# Reading a minibinder's interface with dUTPase, side chain by side chain

The starting design is an 87-residue minibinder that lays two helices across a patch of strands and loops on its target. That target is an animal deoxyuridine 5'-triphosphate nucleotidohydrolase (dUTPase), the enzyme that breaks dUTP down to dUMP. All structures and binding effects described here come from a computer model, and none has been measured.

Target sequence: MYLNFVFLFNSISVSGSSVLGRSYSCPAQVTDASAVSPSKRARTEPKAEEQRTILRFAKLSENATTPTRGSSKAAGYDLYSAYDYTIGPMDKAIVKTDIQIAVPHGCYGRVAPRSGLAAKHFIDVGAGVVDEDYRGNVGVVLFNFGKETFEVKKGDRVAQLVCERICYPELEEQETLDDTERGSGGFGSTGRN

Starting binder sequence: MSEFQRPFLRFIRRLLAEAVADGASDELDEGIFGLFENLENVNTAEGEEGEKMRELFAREKEYYEAGGGDLTEAQMRELMEMIDEIL

This is the structural model for those sequences.
Amino acid sequence: MYLNFVFLFNSISVSGSSVLGRSYSCPAQVTDASAVSPSKRARTEPKAEEQRTILRFAKLSENATTPTRGSSKAAGYDLYSAYDYTIGPMDKAIVKTDIQIAVPHGCYGRVAPRSGLAAKHFIDVGAGVVDEDYRGNVGVVLFNFGKETFEVKKGDRVAQLVCERICYPELEEQETLDDTERGSGGFGSTGRN
Amino acid sequence: MSEFQRPFLRFIRRLLAEAVADGASDELDEGIFGLFENLENVNTAEGEEGEKMRELFAREKEYYEAGGGDLTEAQMRELMEMIDEIL
């Protein structure tokens, strides 16, 4: 179950999550990476809105491979297996990357498939959500829907990580909701299936 | 349906959607039918869900026999709709 995997990845380490409700709307651009200098002035740039988005990462072991982007316009960063795995037919594995990440504020990280595995090997990536405040080892769930054993070697590309912008709405219960032109017709619950 | 079968259905649905969007290949069409066979072999769904699963398998087999292993775009869209009714 896709949703169950998402909660399993996030639930163990998220007790310290603090980020809610901050929507980022400022169009300002950060012009350079001079912020690489760690200095006392980090708090003194309140008006220079940092519109440059940065995916921070750290290796959790020597087995980790730095995430890469196939081109500057690629949707996500490739994620690499830190270890060897053998995935039998109709079975699954959680492939460790041995990296931790910090997605940009206002985003989550989506663990997404890479194209070469599905069509030829019938390997699917269980979709995962890496919350903004998750700092655990990023794992990739692989399902083997084929009839042959699939081998993962250390250093293999197993997924990609896409940072997607989201909002953090407050939940508000109402007695009823307004009507729409679609109404309930998007699901097969009506007799007009 | 088990926690393995739903991801399996989602996987097949995604391959169908990619085939509709990008054009099918012989390898992809053969792969899709093979995946339906694999899913049917492990299917444990019962009740209303099980009935929908059996209808799905019957329909894809009908399309396989009619098309000699190829799927038309209309057939792919029908299969996606049937999968959506289950998911």
């Amino acid at each position: 179950m896709y949703l169950n995997f998402v909660f399993l990845f996030n639930s163990i380490s998220v007790s310290g999550s603090s980020v809610l409700g901050r929507s980022y709307s400022c169009p300002a651009q950060v012009t350079d990476a001079s912020a690489v200098s760690p200095s006392k002035r980090a708090r003194t740039e309140p008006k220079a809105e940092e519109q440059r988005t940065i995916l921070r990462f750290a290796k959790l072991s020597e087995n980790a491979t730095t995430p890469t982007r196939g081109s500057s316009k690629a949707a996500g960063y490739d994620l690499y297996s830190a270890y060897d795995y053998t995935i039998g037919p109709m079975d699954k594995a959680i492939v460790k990357t041995d990296i931790q990440i910090a997605v940009p504020h206002g985003c989550y990280g989506r663990v997404a498939p890479r194209s070469g595995l599905a069509a030829k090997h019938f390997i699917d990536v269980g979709a995962g959500v890496v919350d903004e405040d998750y700092r655990g080892n990023v794992g990739v769930v692989l399902f083997n829907f084929g009839k042959e054993t699939f081998e993962v070697k250390k250093g293999d590309r197993v997924a990609q990580l896409v940072c997607e912008r989201i909002c953090y709405p407050e939940l508000e219960e109402q007695e009823t909701l307004d009507d729409t032109e679609r109404g309930s017709g998007g699901f097969g619950s009506t007799g007009r299936n | 349906m088990s926690e393995f079968q739903r991801p399996f259905l989602r996987f097949i649905r995604r391959l169908l959607a990619e085939a509709v969007a990008d054009g099918a290949s012989d390898e992809l069409d053969e792969g899709i039918f093979g995946l339906f066979e694999n899913l049917e072999n492990v299917n444990t769904a019962e009740g209303e869900e099980g009935e929908k699963m059996r209808e799905l398998f019957a329909r894809e087999k009908e399309y396989y026999e009619a098309g000699g292993g190829d799927l038309t775009e209309a057939q792919m869209r029908e299969l996606m709709e049937m999968i959506d009714e289950i998911l």

On the binder's first helix, Phe4, Pro7, Phe8 and Phe11 cover a largely hydrophobic surface that includes target Met90, Phe122, Phe143 and Phe145. Salt bridges flank this row, linking binder Glu3 to target Lys92 and binder Arg14 to target Asp124. The second helix brings Leu35, Asn38 and Val42 to the same patch, while its Glu37 pairs with target Lys147.

Each variant is compared with its parent, the best design up to that point. Mutations carry forward only when a variant becomes the new parent.

## The second helix and the flanking salt bridges

What does p.Asn38Leu do? Binder Asn38 rests against target Met90 and Lys147 and hydrogen-bonds to the backbone of target Phe145.

Result: The variant is predicted to bind far worse, and the model cannot place it reliably. Leucine is close to asparagine in size but has no amide, so the loss of the hydrogen bond is a likely cause.

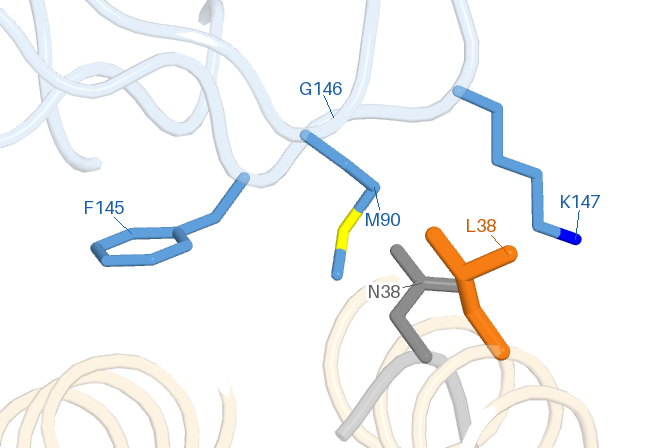
The p.Asn38Leu site, with the old side chain in gray, the new one in orange, and target Met90, Phe145, Gly146 and Lys147 in blue. Here and below, any dashes link polar atoms that lie close in one sampled model; the text follows the consensus of the predictions, so the two can differ.

How does p.Glu3Phe/p.Arg14Asn fare? Binder Glu3, in the loop before the first helix, pairs with target Lys92, and binder Arg14 pairs with target Asp124.

Result: The combination is predicted to be neutral, so the parent stays. Neither new residue keeps a stable contact, and binder Pro7 leaves target Phe143. However, binder Leu15 now meets target Ala118 and Ala119, and binder Asn38 gains a hydrogen bond to the backbone of target Gly146. These gains may offset the losses.

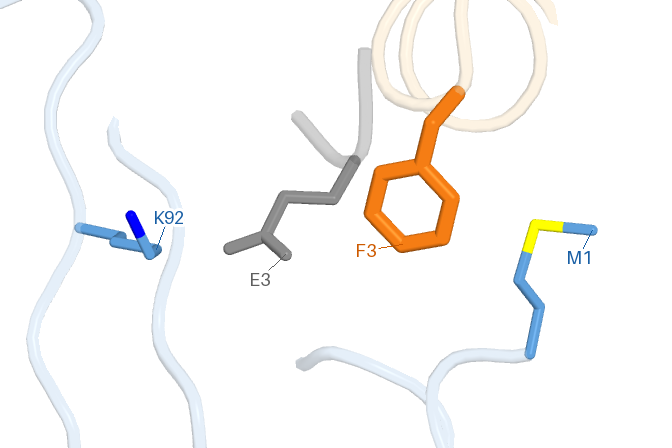
The p.Glu3Phe site beside target Met1 and Lys92.

What happens with p.Glu27Trp/p.Asn38Trp? Both sites lie on the binder's second helix, where Glu27 grazes target Ala119 and Asn38 bonds to the backbone of target Phe145.

Result: This variant underperforms badly in silico, with no dependable binding geometry. Losing the Asn38 amide could be enough to explain that, although either bulky tryptophan may contribute.

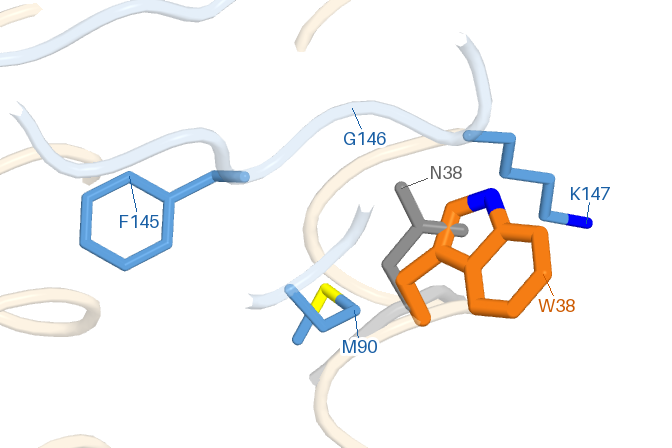
The p.Asn38Trp site, overlaid on the parent's pose, with target Met90, Phe145, Gly146 and Lys147.

What about p.Glu3Asp? It shortens the binder side chain that pairs with target Lys92 by one carbon.

Result: Predicted binding is essentially unchanged, and the parent keeps Glu3. Aspartate forms the same salt bridge, which suggests that the loop and the flexible lysine can absorb the difference in reach.

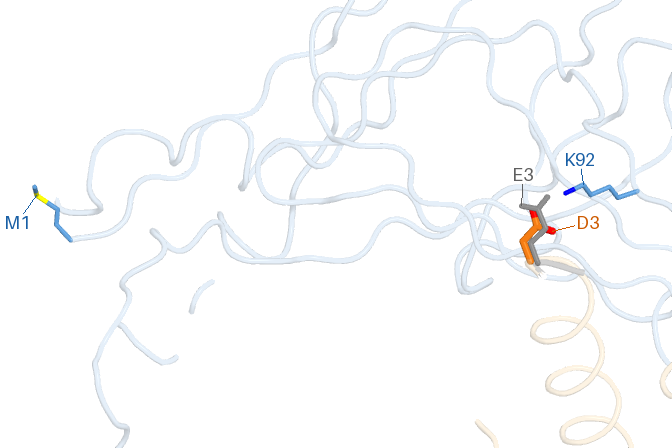
The p.Glu3Asp site with target Met1 and Lys92.

How does the design respond to p.Glu27Tyr? An aromatic ring replaces the binder glutamate that just brushes target Ala119.

Result: The mutation is predicted to be strongly deleterious, and the binder's placement becomes uncertain. So faint an original contact does not explain so large an effect. A negative charge near target Lys120 may help, or the ring may fit poorly.

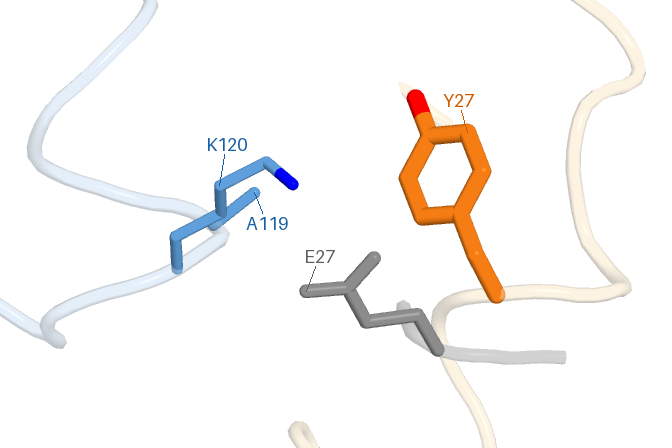
The p.Glu27Tyr site, overlaid on the parent's pose, near target Ala119 and Lys120.

What comes of p.Phe8Tyr/p.Glu27Asp? Binder Phe8, which sits against target Met90 and Phe145, gains a hydroxyl, while the binder's acid near target Ala119 gets shorter.

Result: The pair is predicted to bind far worse, and the model settles on no trustworthy complex. Burying a hydroxyl among hydrophobic groups could be costly, but position 27 is also sensitive, so the effects cannot be separated.

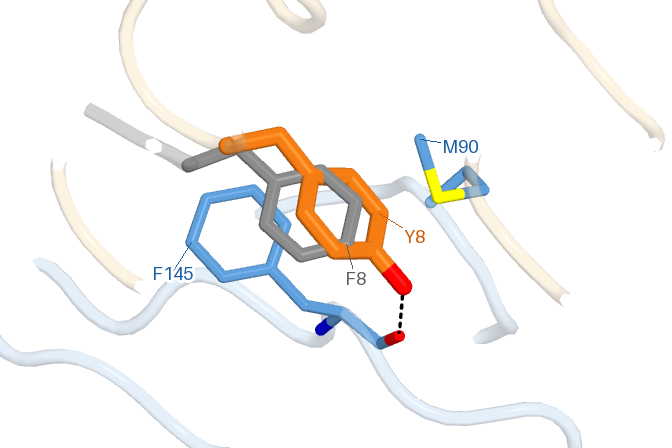
The p.Phe8Tyr site with target Met90 and Phe145.

## Around target Lys147, Phe122 and Asp124

What does p.Asn41Glu change? Binder Asn41, on the second helix, has no lasting contact with the target.

Result: The variant outperforms the parent in silico and takes its place. Binder Glu41 forms a salt bridge with target Lys147, while binder Glu37 loses its own. The lysine has changed partners, so the gain may reflect a better-placed charge pair.

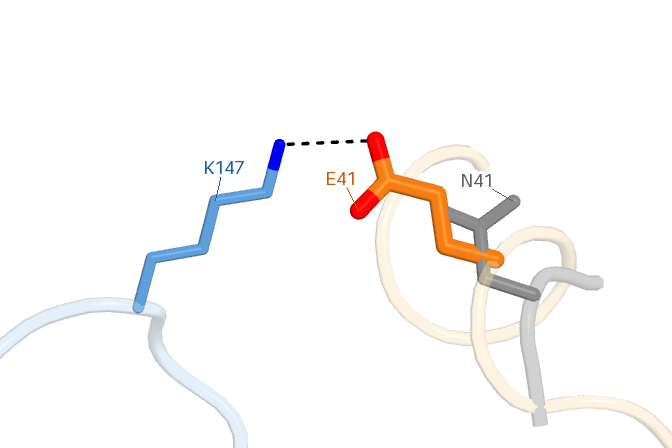
The p.Asn41Glu site with target Lys147.

How does p.Glu27Tyr/p.Gly31Ile compare? In this parent, binder Glu27 makes no consistent contact, and Gly31, a helical turn away, only skims target Phe122.

Result: It is predicted to bind worse. Binder Ile31 presses against target Ala119 and Phe122, and Tyr27 just reaches that alanine, but the binder shifts and its Leu35 loses target Phe145. The added bulk may lever the helix out of position, though neither mutation can be singled out.

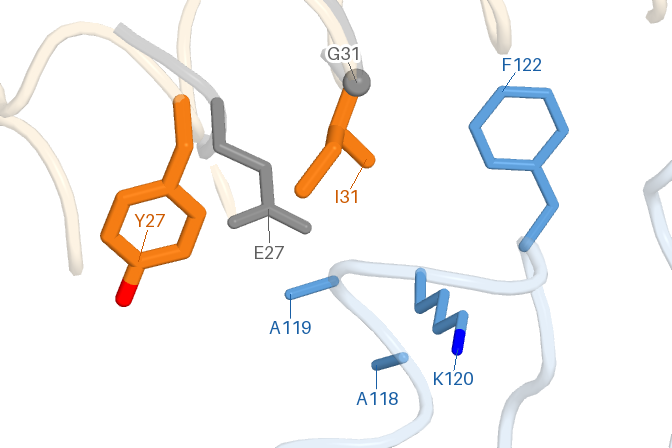
The p.Glu27Tyr/p.Gly31Ile sites with target Ala118, Ala119, Lys120 and Phe122.

What is the effect of p.Phe8Val/p.Arg14Leu? On the binder's first helix, Phe8 covers target Met90 and Phe145, and Arg14 pairs with target Asp124.

Result: These mutations together are predicted to be highly deleterious, leaving no reliable docked arrangement. Valine has much less reach than phenylalanine and leucine cannot form a salt bridge, so both packing and charge pairing plausibly suffer.

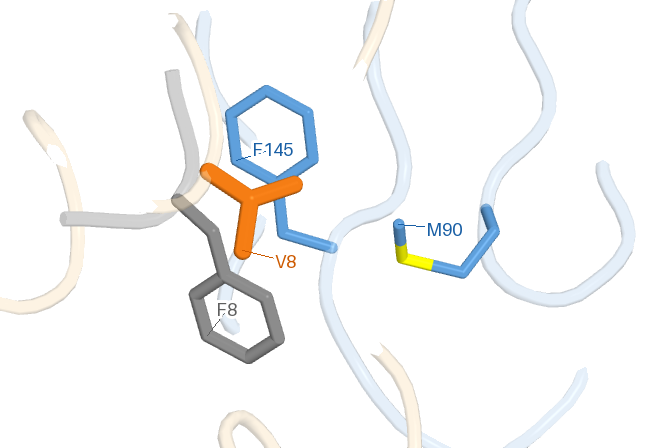
The p.Phe8Val site beside target Met90 and Phe145.

And p.Arg14Met on its own? The binder's partner for target Asp124 becomes a flexible, uncharged side chain.

Result: The variant underperforms in silico. Binder Met14 makes only glancing contact with target Ala118, and the salt bridge is gone. That loss probably matters when nothing makes up for it, whereas the neutral variant containing p.Arg14Asn gains contacts elsewhere.

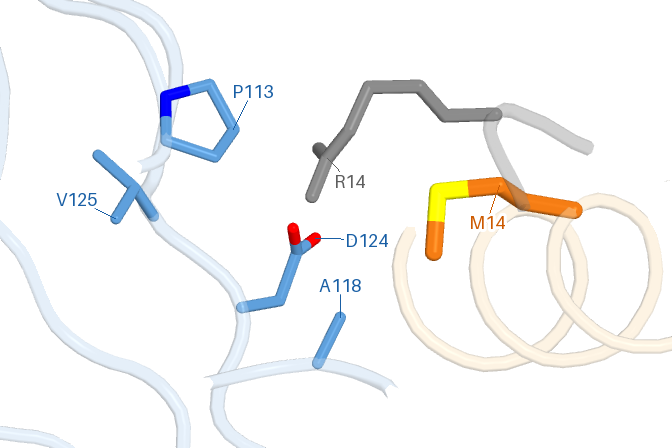
The p.Arg14Met site with target Pro113, Ala118, Asp124 and Val125.

What follows from p.Gly34Glu? Binder Gly34 lies within the second helix and makes no regular contact with the target.

Result: The mutation is predicted to be beneficial and joins p.Asn41Glu in the parent. Binder Glu34 lies against target Phe122, with no new salt bridge. Its methylene groups probably supply useful packing, and replacing glycine may also steady the helix.

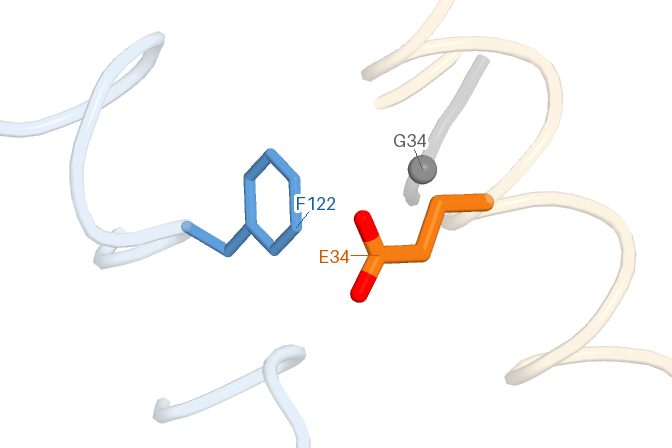
The p.Gly34Glu site next to target Phe122.

## The first helix and its neighbors

How does p.Arg10Tyr play out? Binder Arg10 meets the target's N-terminal stretch, touching target Tyr2 in the starting design and target Phe7 in the current parent.

Result: This variant is predicted to bind worse. Binder Tyr10 contacts target Met1 instead, an exchange that offers no clear explanation for the decline.

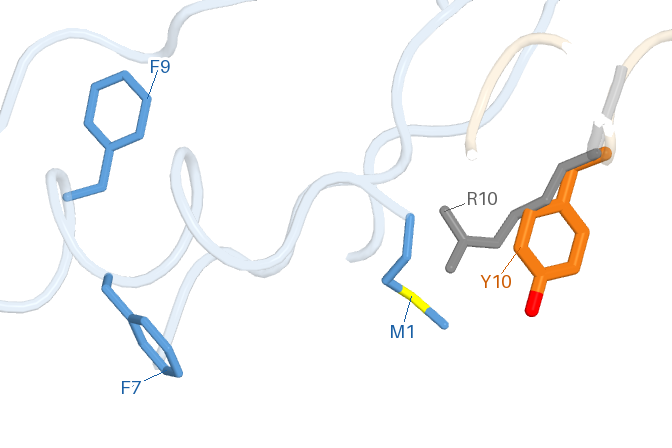
The p.Arg10Tyr site with target Met1, Phe7 and Phe9.

What does p.Phe8Met/p.Asn38Glu do? Both binder residues touch target Met90 and Phe145, with Asn38 supplying the backbone hydrogen bond and also reaching target Lys147.

Result: The variant underperforms by a wide margin in silico. Binder Met8 keeps the old ring's partners, but Glu38 disengages and the binder moves. Along its second helix, Glu34, Glu41 and Val42 lose target Phe122, Lys147 and Met90, respectively. New contacts from binder Arg14 to target Pro113 and binder Leu15 to target Ala118 apparently cannot compensate. The pattern fits an anchoring role for Asn38, though Met8 may share responsibility.

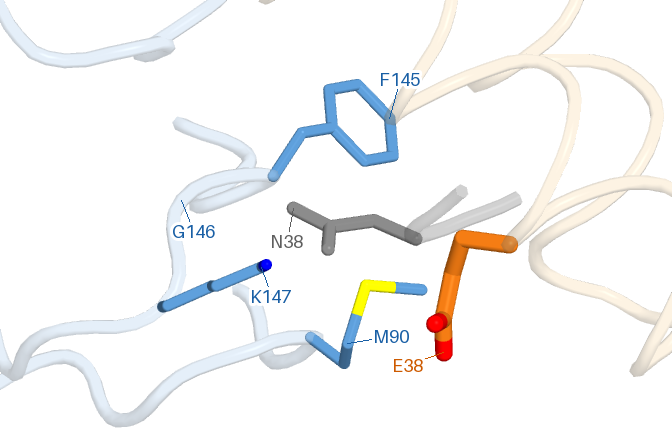
The p.Asn38Glu site with target Met90, Phe145, Gly146 and Lys147.

Where does p.Phe4Met/p.Gly31Ala land? Binder Phe4 nestles among target Met90, Asp91, Phe143 and Phe145, while binder Gly31 lightly touches target Phe122.

Result: The pair is predicted to bind better, and both mutations enter the parent. Binder Met4 retains the ring's partners, and Ala31 settles against target Ala119 and Phe122. Flexible methionine may fit its site more comfortably, and alanine may fill a gap too tight for isoleucine. Neither is tested alone, so the credit belongs to the pair.

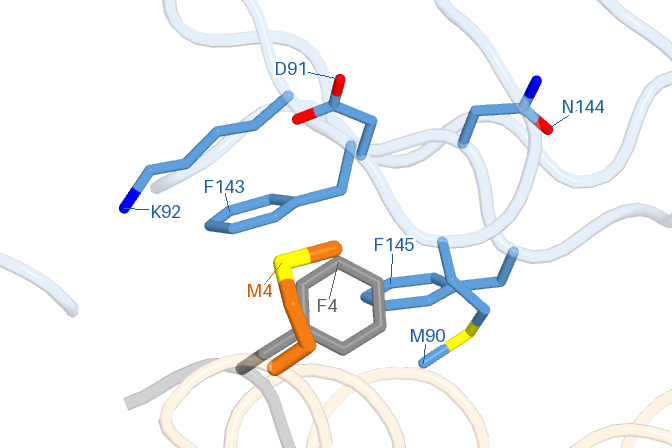
The p.Phe4Met site with target Met90, Asp91, Lys92, Phe143, Asn144 and Phe145.

How does p.Glu3Asp behave in this parent? Binder Glu3 still pairs with target Lys92.

Result: Once again it is predicted to be neutral, and it is not kept. The salt bridge persists, so either acid seems to serve.

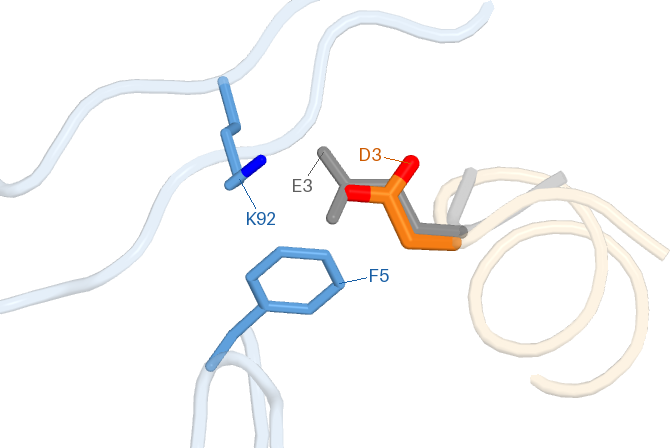
The p.Glu3Asp site with target Phe5 and Lys92.

What happens with p.Phe8Trp/p.Phe11Tyr? Binder Phe8 contacts target Met90 and Phe145, while binder Phe11 spans target Ala118, Phe122, Ile123, Asp124 and Phe145.

Result: The variant is predicted to bind far worse. Binder Trp8 keeps the same partners, but Tyr11 loses target Ala118 and Ile123. The binder sits differently, and its Asn38 no longer hydrogen-bonds to target Phe145. One or both larger side chains may crowd the center of the interface.

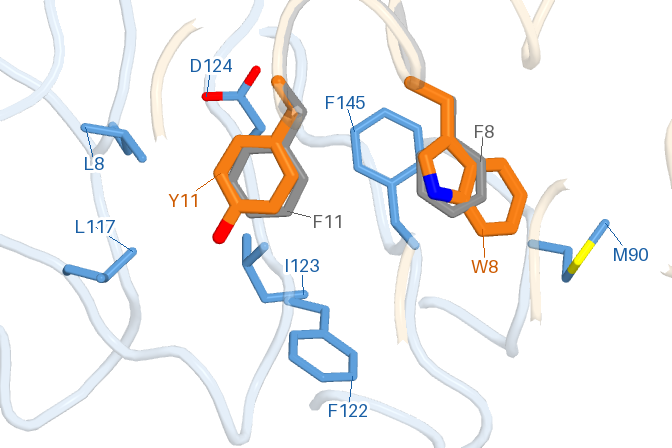
The p.Phe8Trp/p.Phe11Tyr sites, with the parent overlaid on the variant's pose, among target Leu8, Met90, Leu117, Phe122, Ile123, Asp124 and Phe145.

What about p.Phe8Ile alone? The binder's ring against target Met90 and Phe145 becomes a branched aliphatic group.

Result: The mutation is predicted to be deleterious. Binder Ile8 reaches the same residues, but the pose changes, bringing binder Pro7 onto target Phe145. Hydrophobicity alone seems insufficient here, and the flat shape of phenylalanine probably matters.

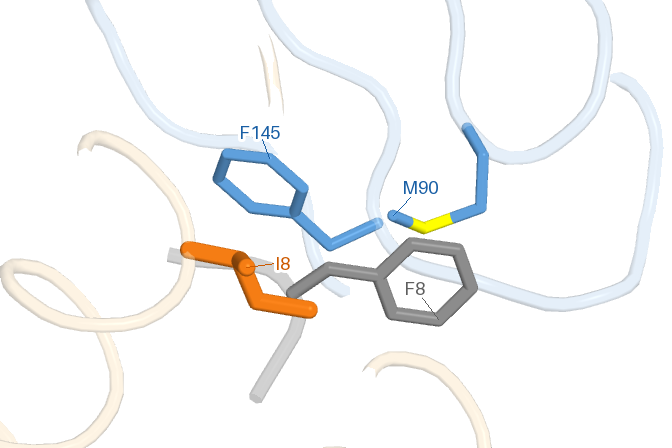
The p.Phe8Ile site with target Met90 and Phe145.

How does p.Met4Glu fare? Binder Met4 lies among target Met90, Asp91, Phe143 and Phe145, and glutamate is similar in length but charged.

Result: In silico, the variant greatly underperforms its parent. The binder shifts, and its Glu4 keeps only a marginal contact with target Phe145. A carboxylate is probably unwelcome among hydrophobic groups, especially beside the acidic target Asp91.

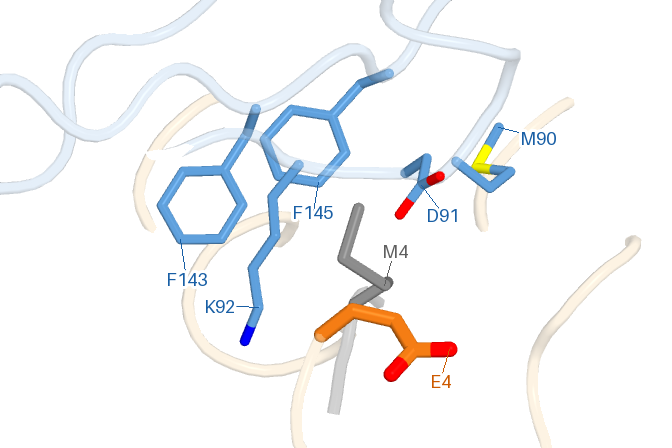
The p.Met4Glu site with target Met90, Asp91, Lys92, Phe143 and Phe145.

## The whole interface

The best design in the series carries p.Phe4Met/p.Gly31Ala/p.Gly34Glu/p.Asn41Glu. It is predicted to bind far better than the starting design, and its interface is modelled with confidence.

Final binder sequence: MSEMQRPFLRFIRRLLAEAVADGASDELDEAIFELFENLEEVNTAEGEEGEKMRELFAREKEYYEAGGGDLTEAQMRELMEMIDEIL

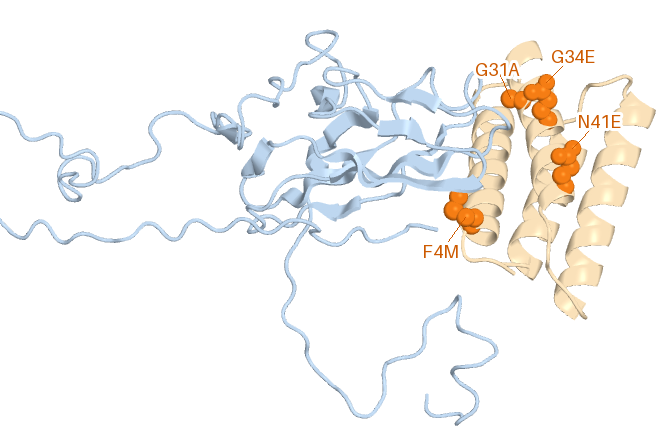
The final complex, with the target in pale blue, the binder in pale orange, and side chains that differ from the start as orange spheres.

The predictions favor a closely fitted hydrophobic face over target Met90, Phe122, Phe143 and Phe145. On the binder, that means methionine or phenylalanine at position 4 and phenylalanine at position 8, where every variant with a replacement does worse. Binder Phe11 also looks worth keeping, although it is only changed alongside Phe8. Binder Pro7, Leu35 and Val42 complete this face but remain untested.

On the binder's second helix, the model prefers asparagine at 38 for its hydrogen bond to the target backbone, glutamate at 41 facing target Lys147, and glutamate over glycine at 34 beside target Phe122. A small alanine at 31 is favored together with Met4. At the edges, either acid at binder position 3 suits target Lys92, Arg14 does better than methionine opposite target Asp124, and Arg10 does better than tyrosine.

The predictions argue against a negative charge at binder position 4, aromatic replacements for Glu27, and giving up Asn38. They also suggest caution with extra bulk at binder positions 8, 11 and 31, where larger side chains, tried in paired mutations, can still touch the target while contacts elsewhere are lost.